The target is a bacterial cyclophilin-like domain-containing protein.

Target sequence: MIVTVNGHDLELELADNRSAQALVDLVGTEGLTLTMEDYGGFEKVGLLPQRLHADDEQITTGPGDVILYQGDKLAIYDGTNSWSFTRLGRITGVGEQELRQVLGPGDISATLRRSGTEG

Starting antibody Fv, numbered sequentially along each chain: VH: EVQLLESGGGVVQPGGSLRLSCAASGFTFSKYNMNWVRQAPGRGLEWVSAIIAIGGDTYYADSVKGRFTISRDNSKNTLYLQMNSLRAEDTAVYYCAKLQRGGFNDGGPDGLHYWGQGTLVTVSS VL: DIVMTQSPLSLPVTPGEPASISCRSSQSLLAEYGINFLDWYLQKPGQSPQLLIYLASNRLSGVPDRFSGSGSGTDFTLKISRVEAEDVGVYYCMQNLQIPYTFGQGTRLEIK

Structure prediction before any mutation:
């Protein structure tokens, strides 16, 4: 799955679980654009258009973690938190500093789409 | 400059009620979880309650569940603690606290932990 | 609940000498990414608590480098390499891995 933020395409490596599959299904072939608010300077959080399946457990996040919060919020982490979350995946292929620069210090618009390599 | 200023403490009889307020400034109040922590005279620190920025969920220590209610008014940058059915063991200085753990914001005001100066609640007959 | 136990509870120190405070948790505070959710606070006389060390070993900007934190899992240490008169107060460890957040009993550092 690809997440586009501030003109940068980021690879999202999905977790192998029902919640990550539900996200793929929600994104569909059309993609999904979210307005995501910065909270605490360590996460960007956007409301999903529908609730997804959640299997919450105590999870510690780091930069690049993508999280389902309370079943209806998608969070992209650029810092550390520990809370009851469902893991959706992890942004890969970039270092911590580069990711923080791409996400920036404020609210973002993120576009999610399936990894379509077929032209 | 980040400031947290508690008020509303005082002397009250057992079974009474008080409402504490904490005025926040110097950071984007609505974007942060907020907490109450208390310290009985000559004693250690005890976490009392938290309110989550996203969704507004509230959490309480077992010692205060059912008696205390945390709330916030983001339009006034103010955190509240409604304390009902007060007991002698609730006597303490109550601190308003922004207990934000690490973030990417270069250690700026929004990324740091802050405590107010506290307000004293005395429950005495 | 995670129980935090500090030792010693009273620590008289001669100025210029080192000090060491131990904190032990009833459950591991070590989480993913090698992160330990343990903070150290100092409460100076008549003041509110102030953060010194976060996530076991990270010194907050403006805190003197004579303060250091170490440890992992269930055992943590705060060290002061050379105690100064301004270091007097009560030191608390706190876990913020999970709610309820819990504090050690405090260590009163005094100049003897």
């Amino acid at each position: 799955m690809i997440v586009t933020v501030n003109g940068h395409d980021l690879e999202l490596e999905l977790a192998d679980n029902r919640s990550a599959q539900a996200l793929v299904d929600l994104v569909g072939t059309e993609g999904l654009t979210l307005t995501m608010e910065d909270y605490g300077g360590f996460e960007k959080v956007g409301l999903l258009p529908q609730r997804l399946h959640a299997d919450d457990e105590q999870i510690t996040t780091g930069p690049g973690d993508v999280i389902l919060y309370q079943g209806d919020k998608l969070a992209i982490y650029d810092g550390t938190n520990s809370w009851s979350f469902t893991r959706l995946g992890r942004i890969t292929g970039v270092g911590e500093q580069e990711l923080r620069q791409v996400l920036g210090p404020g609210d973002i618009s993120a576009t999610l789409r399936r990894s379509g390599t077929e032209g | 400059e980040v400031q947290l200023l508690e008020s509303g403490g005082g002397v009250v009889q057992p079974g009474g009620s008080l409402r504490l307020s904490c005025a926040a400034s110097g950071f984007t109040f609505s974007k942060y979880n907020m907490n109450w922590v208390r310290q009985a005279p000559g004693r250690g620190l005890e976490w009392v309650s938290a309110i989550i920025a996203i969704g507004g969920d509230t959490y309480y220590a077992d010692s205060v569940k059912g008696r205390f209610t945390i709330s916030r008014d983001n339009s006034k940058n103010t955190l509240y603690l409604q304390m009902n059915s007060l007991r002698a063991e609730d006597t303490a200085v109550y601190y308003c606290a922004k207990l934000q753990r690490g973030g990417f914001n270069d250690g700026g005001p929004d990324g740091l932990h802050y405590w107010g100066q506290g307000t004293l609640v005395t429950v005495s007959s | 609940d995670i129980v935090m136990t500090q030792s010693p509870l009273s620590l008289p120190v001669t100025p210029g000498e080192p000090a060491s405070i131990s904190c032990r948790s009833s459950q591991s505070l070590l989480a993913e990414y090698g992160i330990n959710f343990l903070d150290w606070y100092l409460q100076k006389p008549g003041q509110s608590p102030q953060l010194l060390i976060y996530l076991a070993s990270n010194r907050l900007s403006g805190v003197p480098d004579r303060f250091s934190g170490s440890g992992s899992g269930t055992d943590f240490t705060l060290k002061i390499s050379r105690v100064e008169a301004e270091d007097v107060g009560v030191y608390y460890c706190m876990q913020n891995l999970q709610i309820p957040y819990t504090f050690g009993q405090g260590t009163r550092l005094e100049i003897k």

All structures and binding outcomes here come from prediction, and nothing has been measured.

The first variant, VH I54→W + VL Y33→A, is predicted to be very harmful. In the starting design, VH I54 nestles against target Y39, V45, Y69 and K73. VL Y33 lies along target T61, G62 and R90 and hydrogen-bonds to D65 and R90. The variant cannot be placed reliably on the target. Tryptophan may crowd one site while alanine empties the other, but their effects cannot be separated.

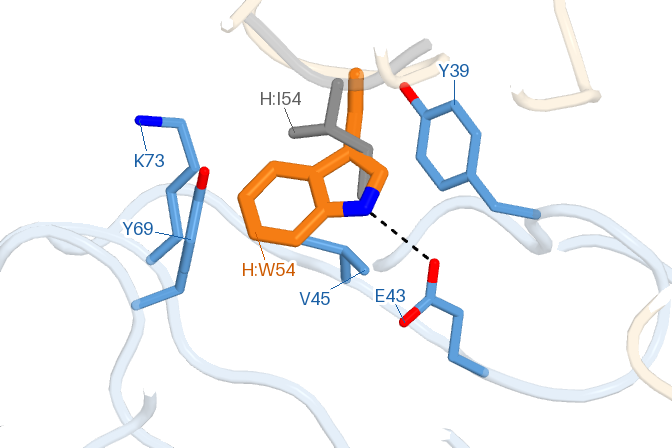
VH I54→W beside target Y39, V45, Y69 and K73, with the old side chain gray, the new one orange and target residues blue. Only one of the repeated predictions is pictured each time, with dashes for its possible hydrogen bonds; some don't hold up in repeat predictions, and the text doesn't count them.

On its own, VL Y33→V is also predicted to be very harmful. No dependable binding geometry emerges. Valine is short and nonpolar, so it probably can neither cover target T61 and G62 nor replace the hydrogen bonds to D65 and R90.

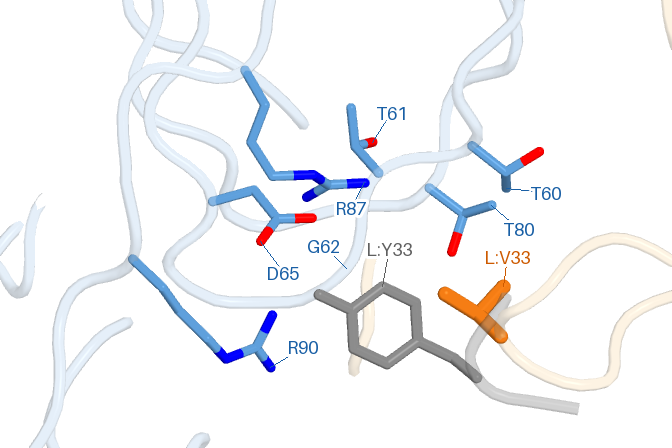
VL Y33→V near target T61, G62, D65 and R90.

VH R101→I + VH F104→K is predicted to be harmless, though no improvement, so the starting design remains the running best. VH 101 gives up its hydrogen bond to target N81 and only grazes the surface. VH 104 leaves target R100, G104 and P105, and its lysine forms a salt bridge with target D78 and a hydrogen bond to the G41 backbone. Gains and losses in CDR-H3 may roughly cancel.

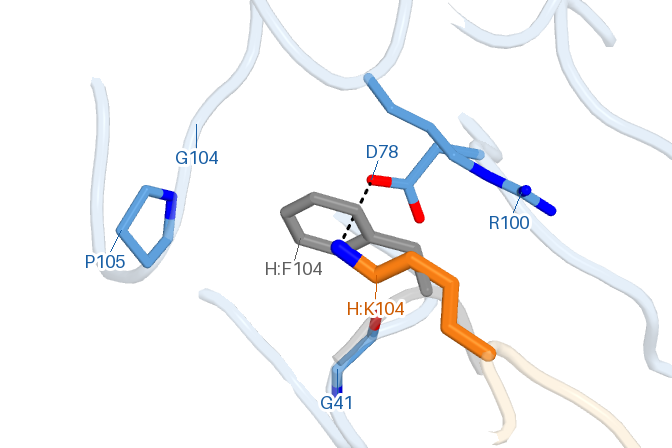
VH F104→K with target G41, D78, R100, G104 and P105.

Prediction marks VL F37→Y + VL L97→I as very harmful. VL F37 rests against target T60, T80 and S82, while the backbone of VL L97 hydrogen-bonds to target Q58 and S82. The variant's position on the target is uncertain. An added hydroxyl may fit poorly, or isoleucine's branching near the main chain may disturb those bonds.

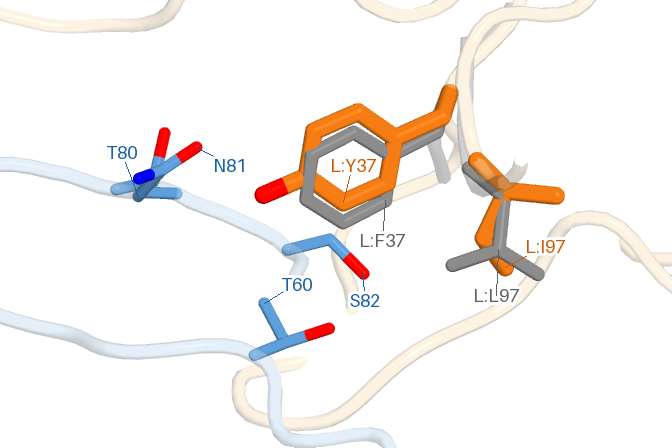
VL F37→Y + VL L97→I with target T60, T80, N81 and S82.

VL Y33→F is predicted to be harmful. Phenylalanine keeps the ring and removes only the hydroxyl, yet the complex is again unresolved. This suggests that the hydroxyl's bonds to target D65 and R90 matter. The penalty is smaller than with valine, so the ring probably contributes too.

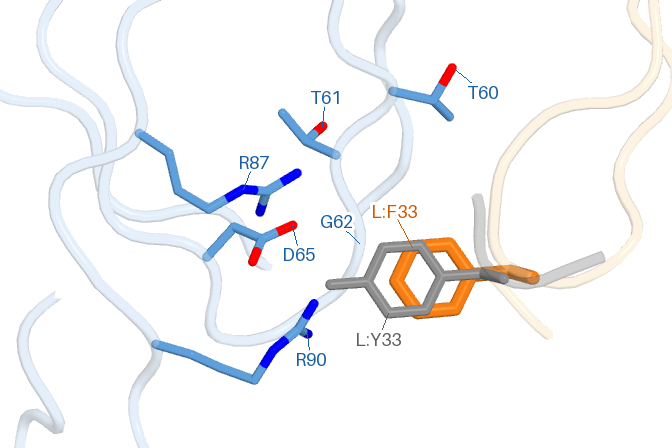
VL Y33→F near target T61, G62, D65 and R90.

VH G102→F + VL F37→W is predicted to be very helpful and becomes the running best. VL W37 keeps the old contacts with target T60, T80 and S82, extends to N81 and hydrogen-bonds to T60. Tryptophan offers both a broader ring and an NH donor, which plausibly suits this polar patch.

VH 102, which merely brushed target F42, now forms a backbone-to-backbone hydrogen bond with target T80, perhaps because replacing glycine reshapes the loop. VH Q100 also gains a bond to the target G40 backbone, and VH F104 reaches target P63. Credit belongs to the pair.

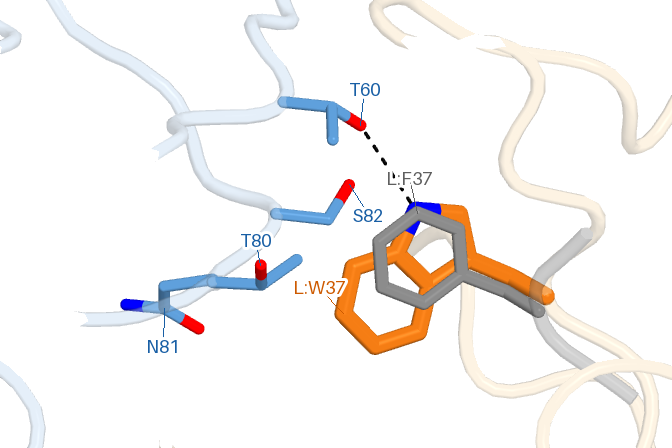
VL F37→W with target T60, T80, N81 and S82.

The predicted effect of VH K31→N + VL E32→T is very harmful. VH K31 forms salt bridges with target E37 and D107, alongside contacts with D38, Y39 and G40. VL E32 pairs with target R87 and hydrogen-bonds to the T60 backbone. The shorter, neutral replacements yield no trustworthy complex. Lost charge pairing is a likely cause, though either site could be responsible.

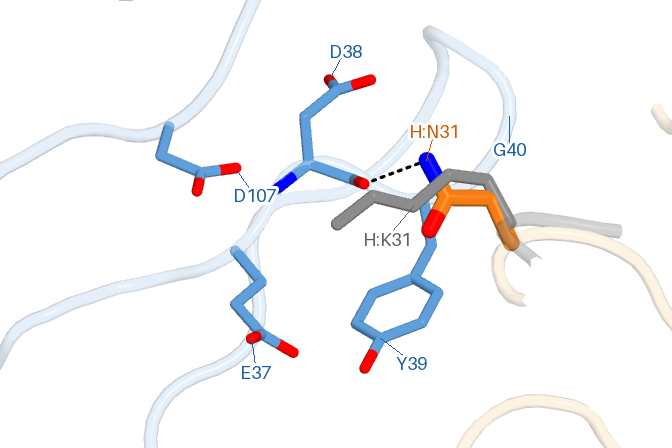
VH K31→N with target E37, D38, Y39, G40 and D107.

VH F104→G is predicted to be helpful and joins the running best. The phenylalanine touched target P63 and bonded through its backbone to target R100, whereas the glycine pairs with the backbone of target D78. VH N105 gains a backbone bond with target G41, VH F102 bonds further to target T80, and VL Y33 reaches target T60. VH Q100 and VH R101 lose bonds to the backbones of target G40 and S82, respectively. Removing the ring seems to let CDR-H3 settle differently, showing how a smaller residue can help its neighbors.

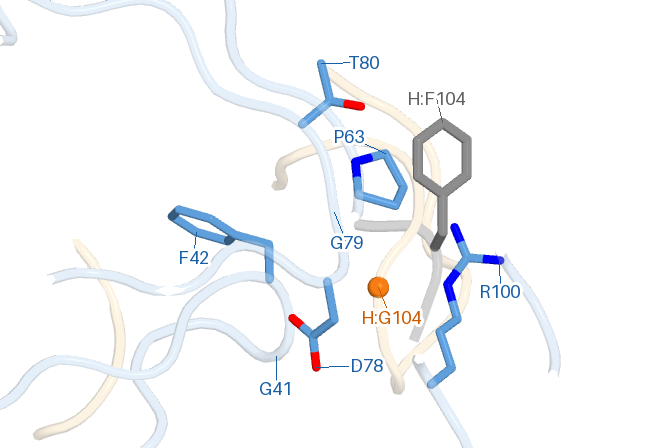
VH F104→G with target G41, P63, D78, T80 and R100.

VH K31→P + VH I52→S comes out as very harmful in the prediction. Proline retains the contact with target Y39 and the backbone bond with G40, but loses the salt bridges to E37 and D107. Serine no longer holds the contact that isoleucine made with target W83. Both charge pairing and hydrophobic cover disappear, and either loss may matter.

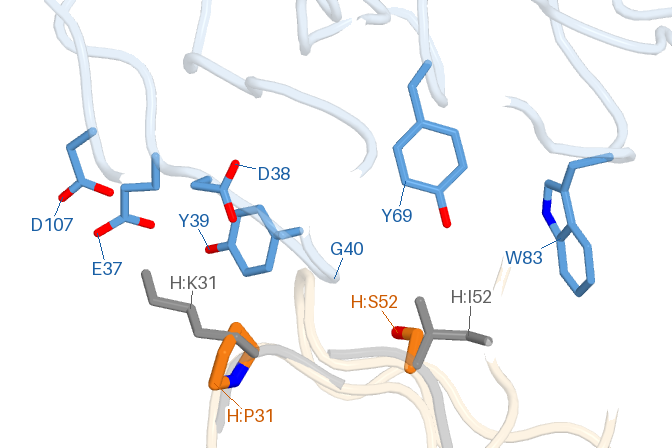
VH K31→P + VH I52→S with target E37, Y39, G40, W83 and D107.

VH I54→V + VH Q100→E is predicted to be helpful, and both substitutions are carried forward. Valine meets the same target residues as isoleucine: Y39, V45, Y69 and K73. Neither glutamine nor glutamate at VH 100 makes a persistent target contact at this stage. The contacts do not explain the gain, and neither substitution can claim it alone.

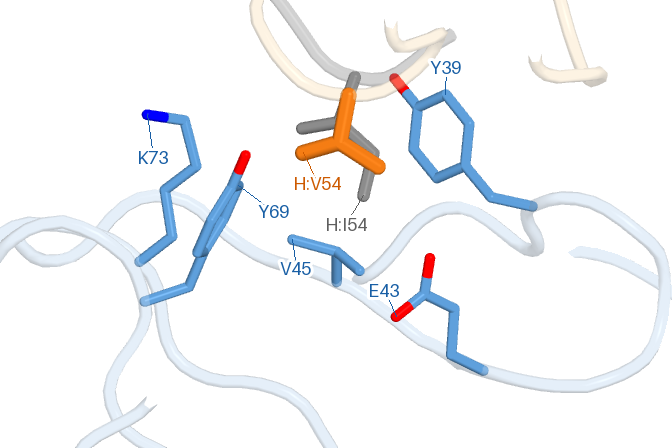
VH I54→V beside target Y39, V45, Y69 and K73.

With VL W37→D, the predicted outcome is harmful. Aspartate hydrogen-bonds to target S82 but gives up tryptophan's bond to T60 and its broad contact with T60, N81 and S82. VH N105 gains a bond to the target R100 backbone. However, VH F102 loses a bond to target T80, VL L97 loses its bond to target S82, and VL Y33 slips off target T60. The large ring appears to support the surrounding interface.

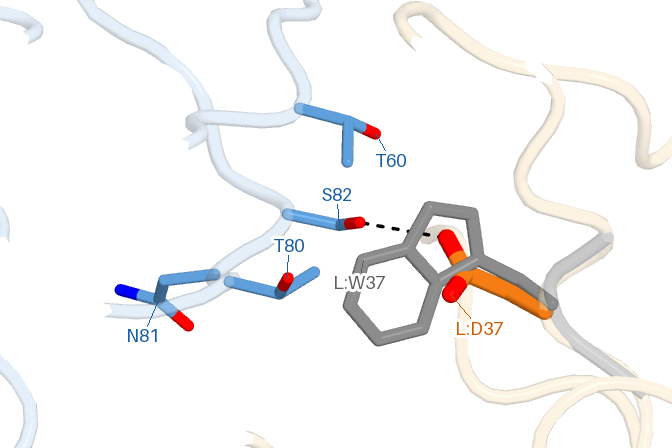
VL W37→D with target T60, T80, N81 and S82.

VH V54→I + VH G104→F, which restores two starting residues, is predicted to be very harmful. VH 54 keeps the same partners. VH G104 sat lightly against target G41, F42, D78, G79 and R100, while phenylalanine only skims R100. The backbone bonds from VH F102 to target T80 and from VH N105 to target G41 vanish, despite contacts gained by VH K31, VH R101 and VL W37. This fits the earlier benefit of glycine alone, although VH 54 may contribute.

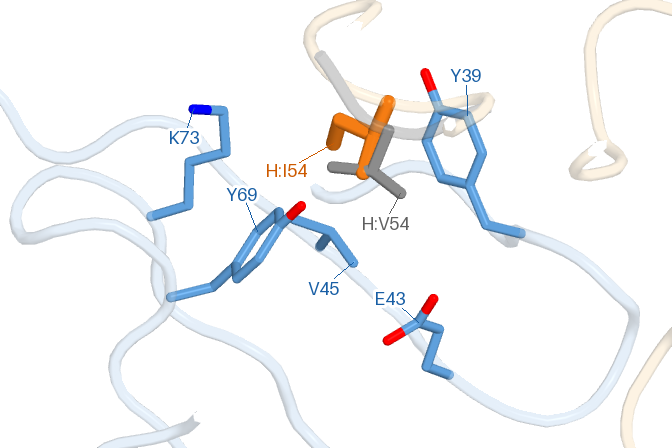
VH V54→I beside target Y39, V45, Y69 and K73.

VH Y32→N + VH D57→E is predicted to be harmful. Tyrosine lies against target G40, which asparagine scarcely reaches. The longer glutamate preserves aspartate's hydrogen bond to target Q70 and adds some contact there. Because glycine leaves its backbone exposed for a flat ring to cover, losing the tyrosine is a plausible but unproven cause.

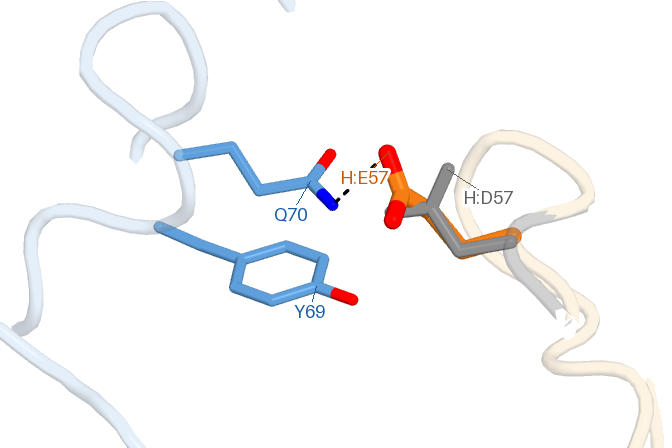
VH D57→E with target Y69 and Q70.

For VL I35→N + VL I99→M, the prediction is very harmful. VL I35 leans on target T80 and VL I99 on target W83, and the variant has no convincing placement. Asparagine makes a nonpolar contact polar, while methionine trades a compact branched shape for a flexible one. Either could loosen the fit.

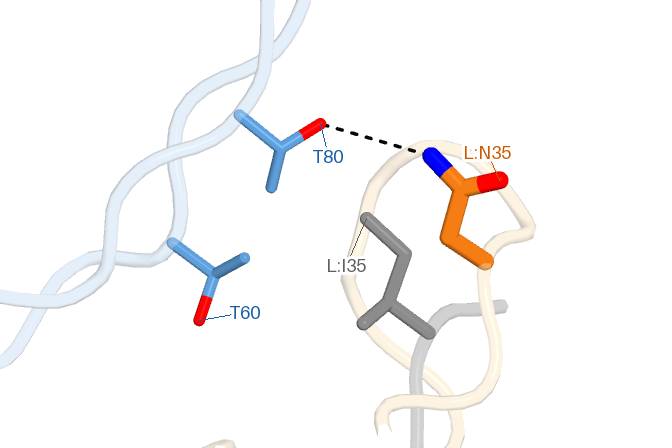
VL I35→N near target T60 and T80.

VH Y32→M + VH G103→A is predicted to be very harmful. Methionine keeps only a faint contact with target G40, and VH 103 shifts from grazing target G41 and G79 to grazing G40. VH K31, VH F102 and VH N105 lose backbone bonds with target G40, T80 and G41, respectively. A new bond from VH K31 to target D38 and contact between VL W37 and target T80 do not compensate. The missing ring, the added methyl group or both may displace the loops.

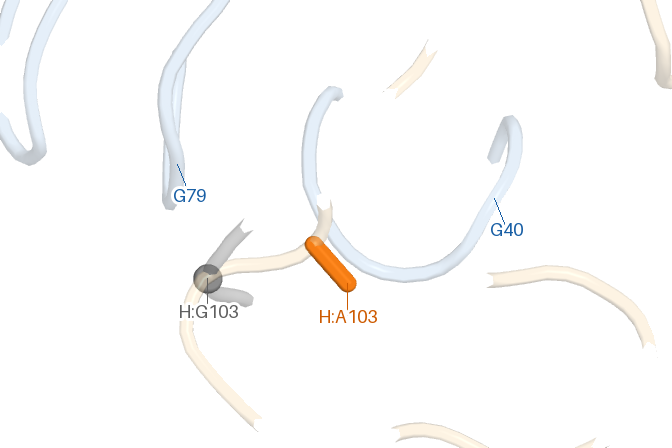
VH G103→A near target G40 and G79.

The best design overall carries VH I54→V + VH Q100→E + VH G102→F + VH F104→G + VL F37→W. It is predicted to be a large improvement on the start, with a confidently modelled interface.

Final sequence: VH: EVQLLESGGGVVQPGGSLRLSCAASGFTFSKYNMNWVRQAPGRGLEWVSAIIAVGGDTYYADSVKGRFTISRDNSKNTLYLQMNSLRAEDTAVYYCAKLERFGGNDGGPDGLHYWGQGTLVTVSS VL: DIVMTQSPLSLPVTPGEPASISCRSSQSLLAEYGINWLDWYLQKPGQSPQLLIYLASNRLSGVPDRFSGSGSGTDFTLKISRVEAEDVGVYYCMQNLQIPYTFGQGTRLEIK

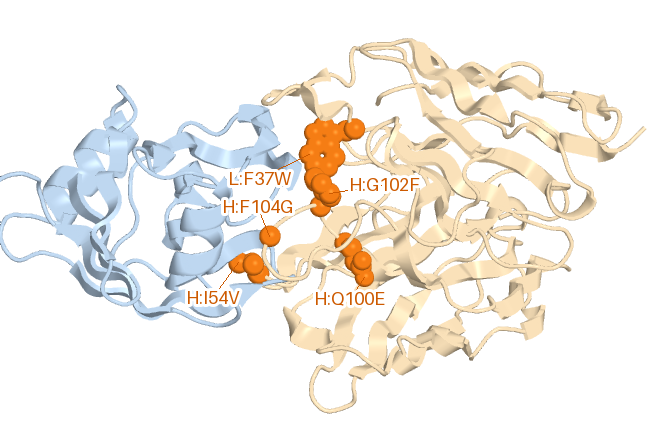
The final complex, with the target pale blue, the binder pale orange and side chains that differ from the start as orange spheres.

The clearest preferences in the predictions come from single substitutions. They favor tyrosine at VL 33, with its ring over target T60 to G62 and its hydroxyl toward D65 and R90. At VL 37 they favor tryptophan over aspartate against target T60, N81 and S82. At VH 104 they favor glycine over phenylalanine, apparently letting the backbones of VH F102 and VH N105 pair with target T80 and G41.

Paired substitutions give more tentative guidance. The predictions favor a positive charge at VH 31 facing target E37 and a negative one at VL 32 facing target R87. They also favor a ring at VH 32 over target G40, and compact hydrophobic residues at VH 54 by target Y39 and V45, at VH 52 and VL 99 on target W83, and at VL 35 on target T80. They argue against removing the VL 33 hydroxyl, neutralizing the charge pairs, shrinking the aromatic contacts, or adding bulk at VH 54, 103 or 104.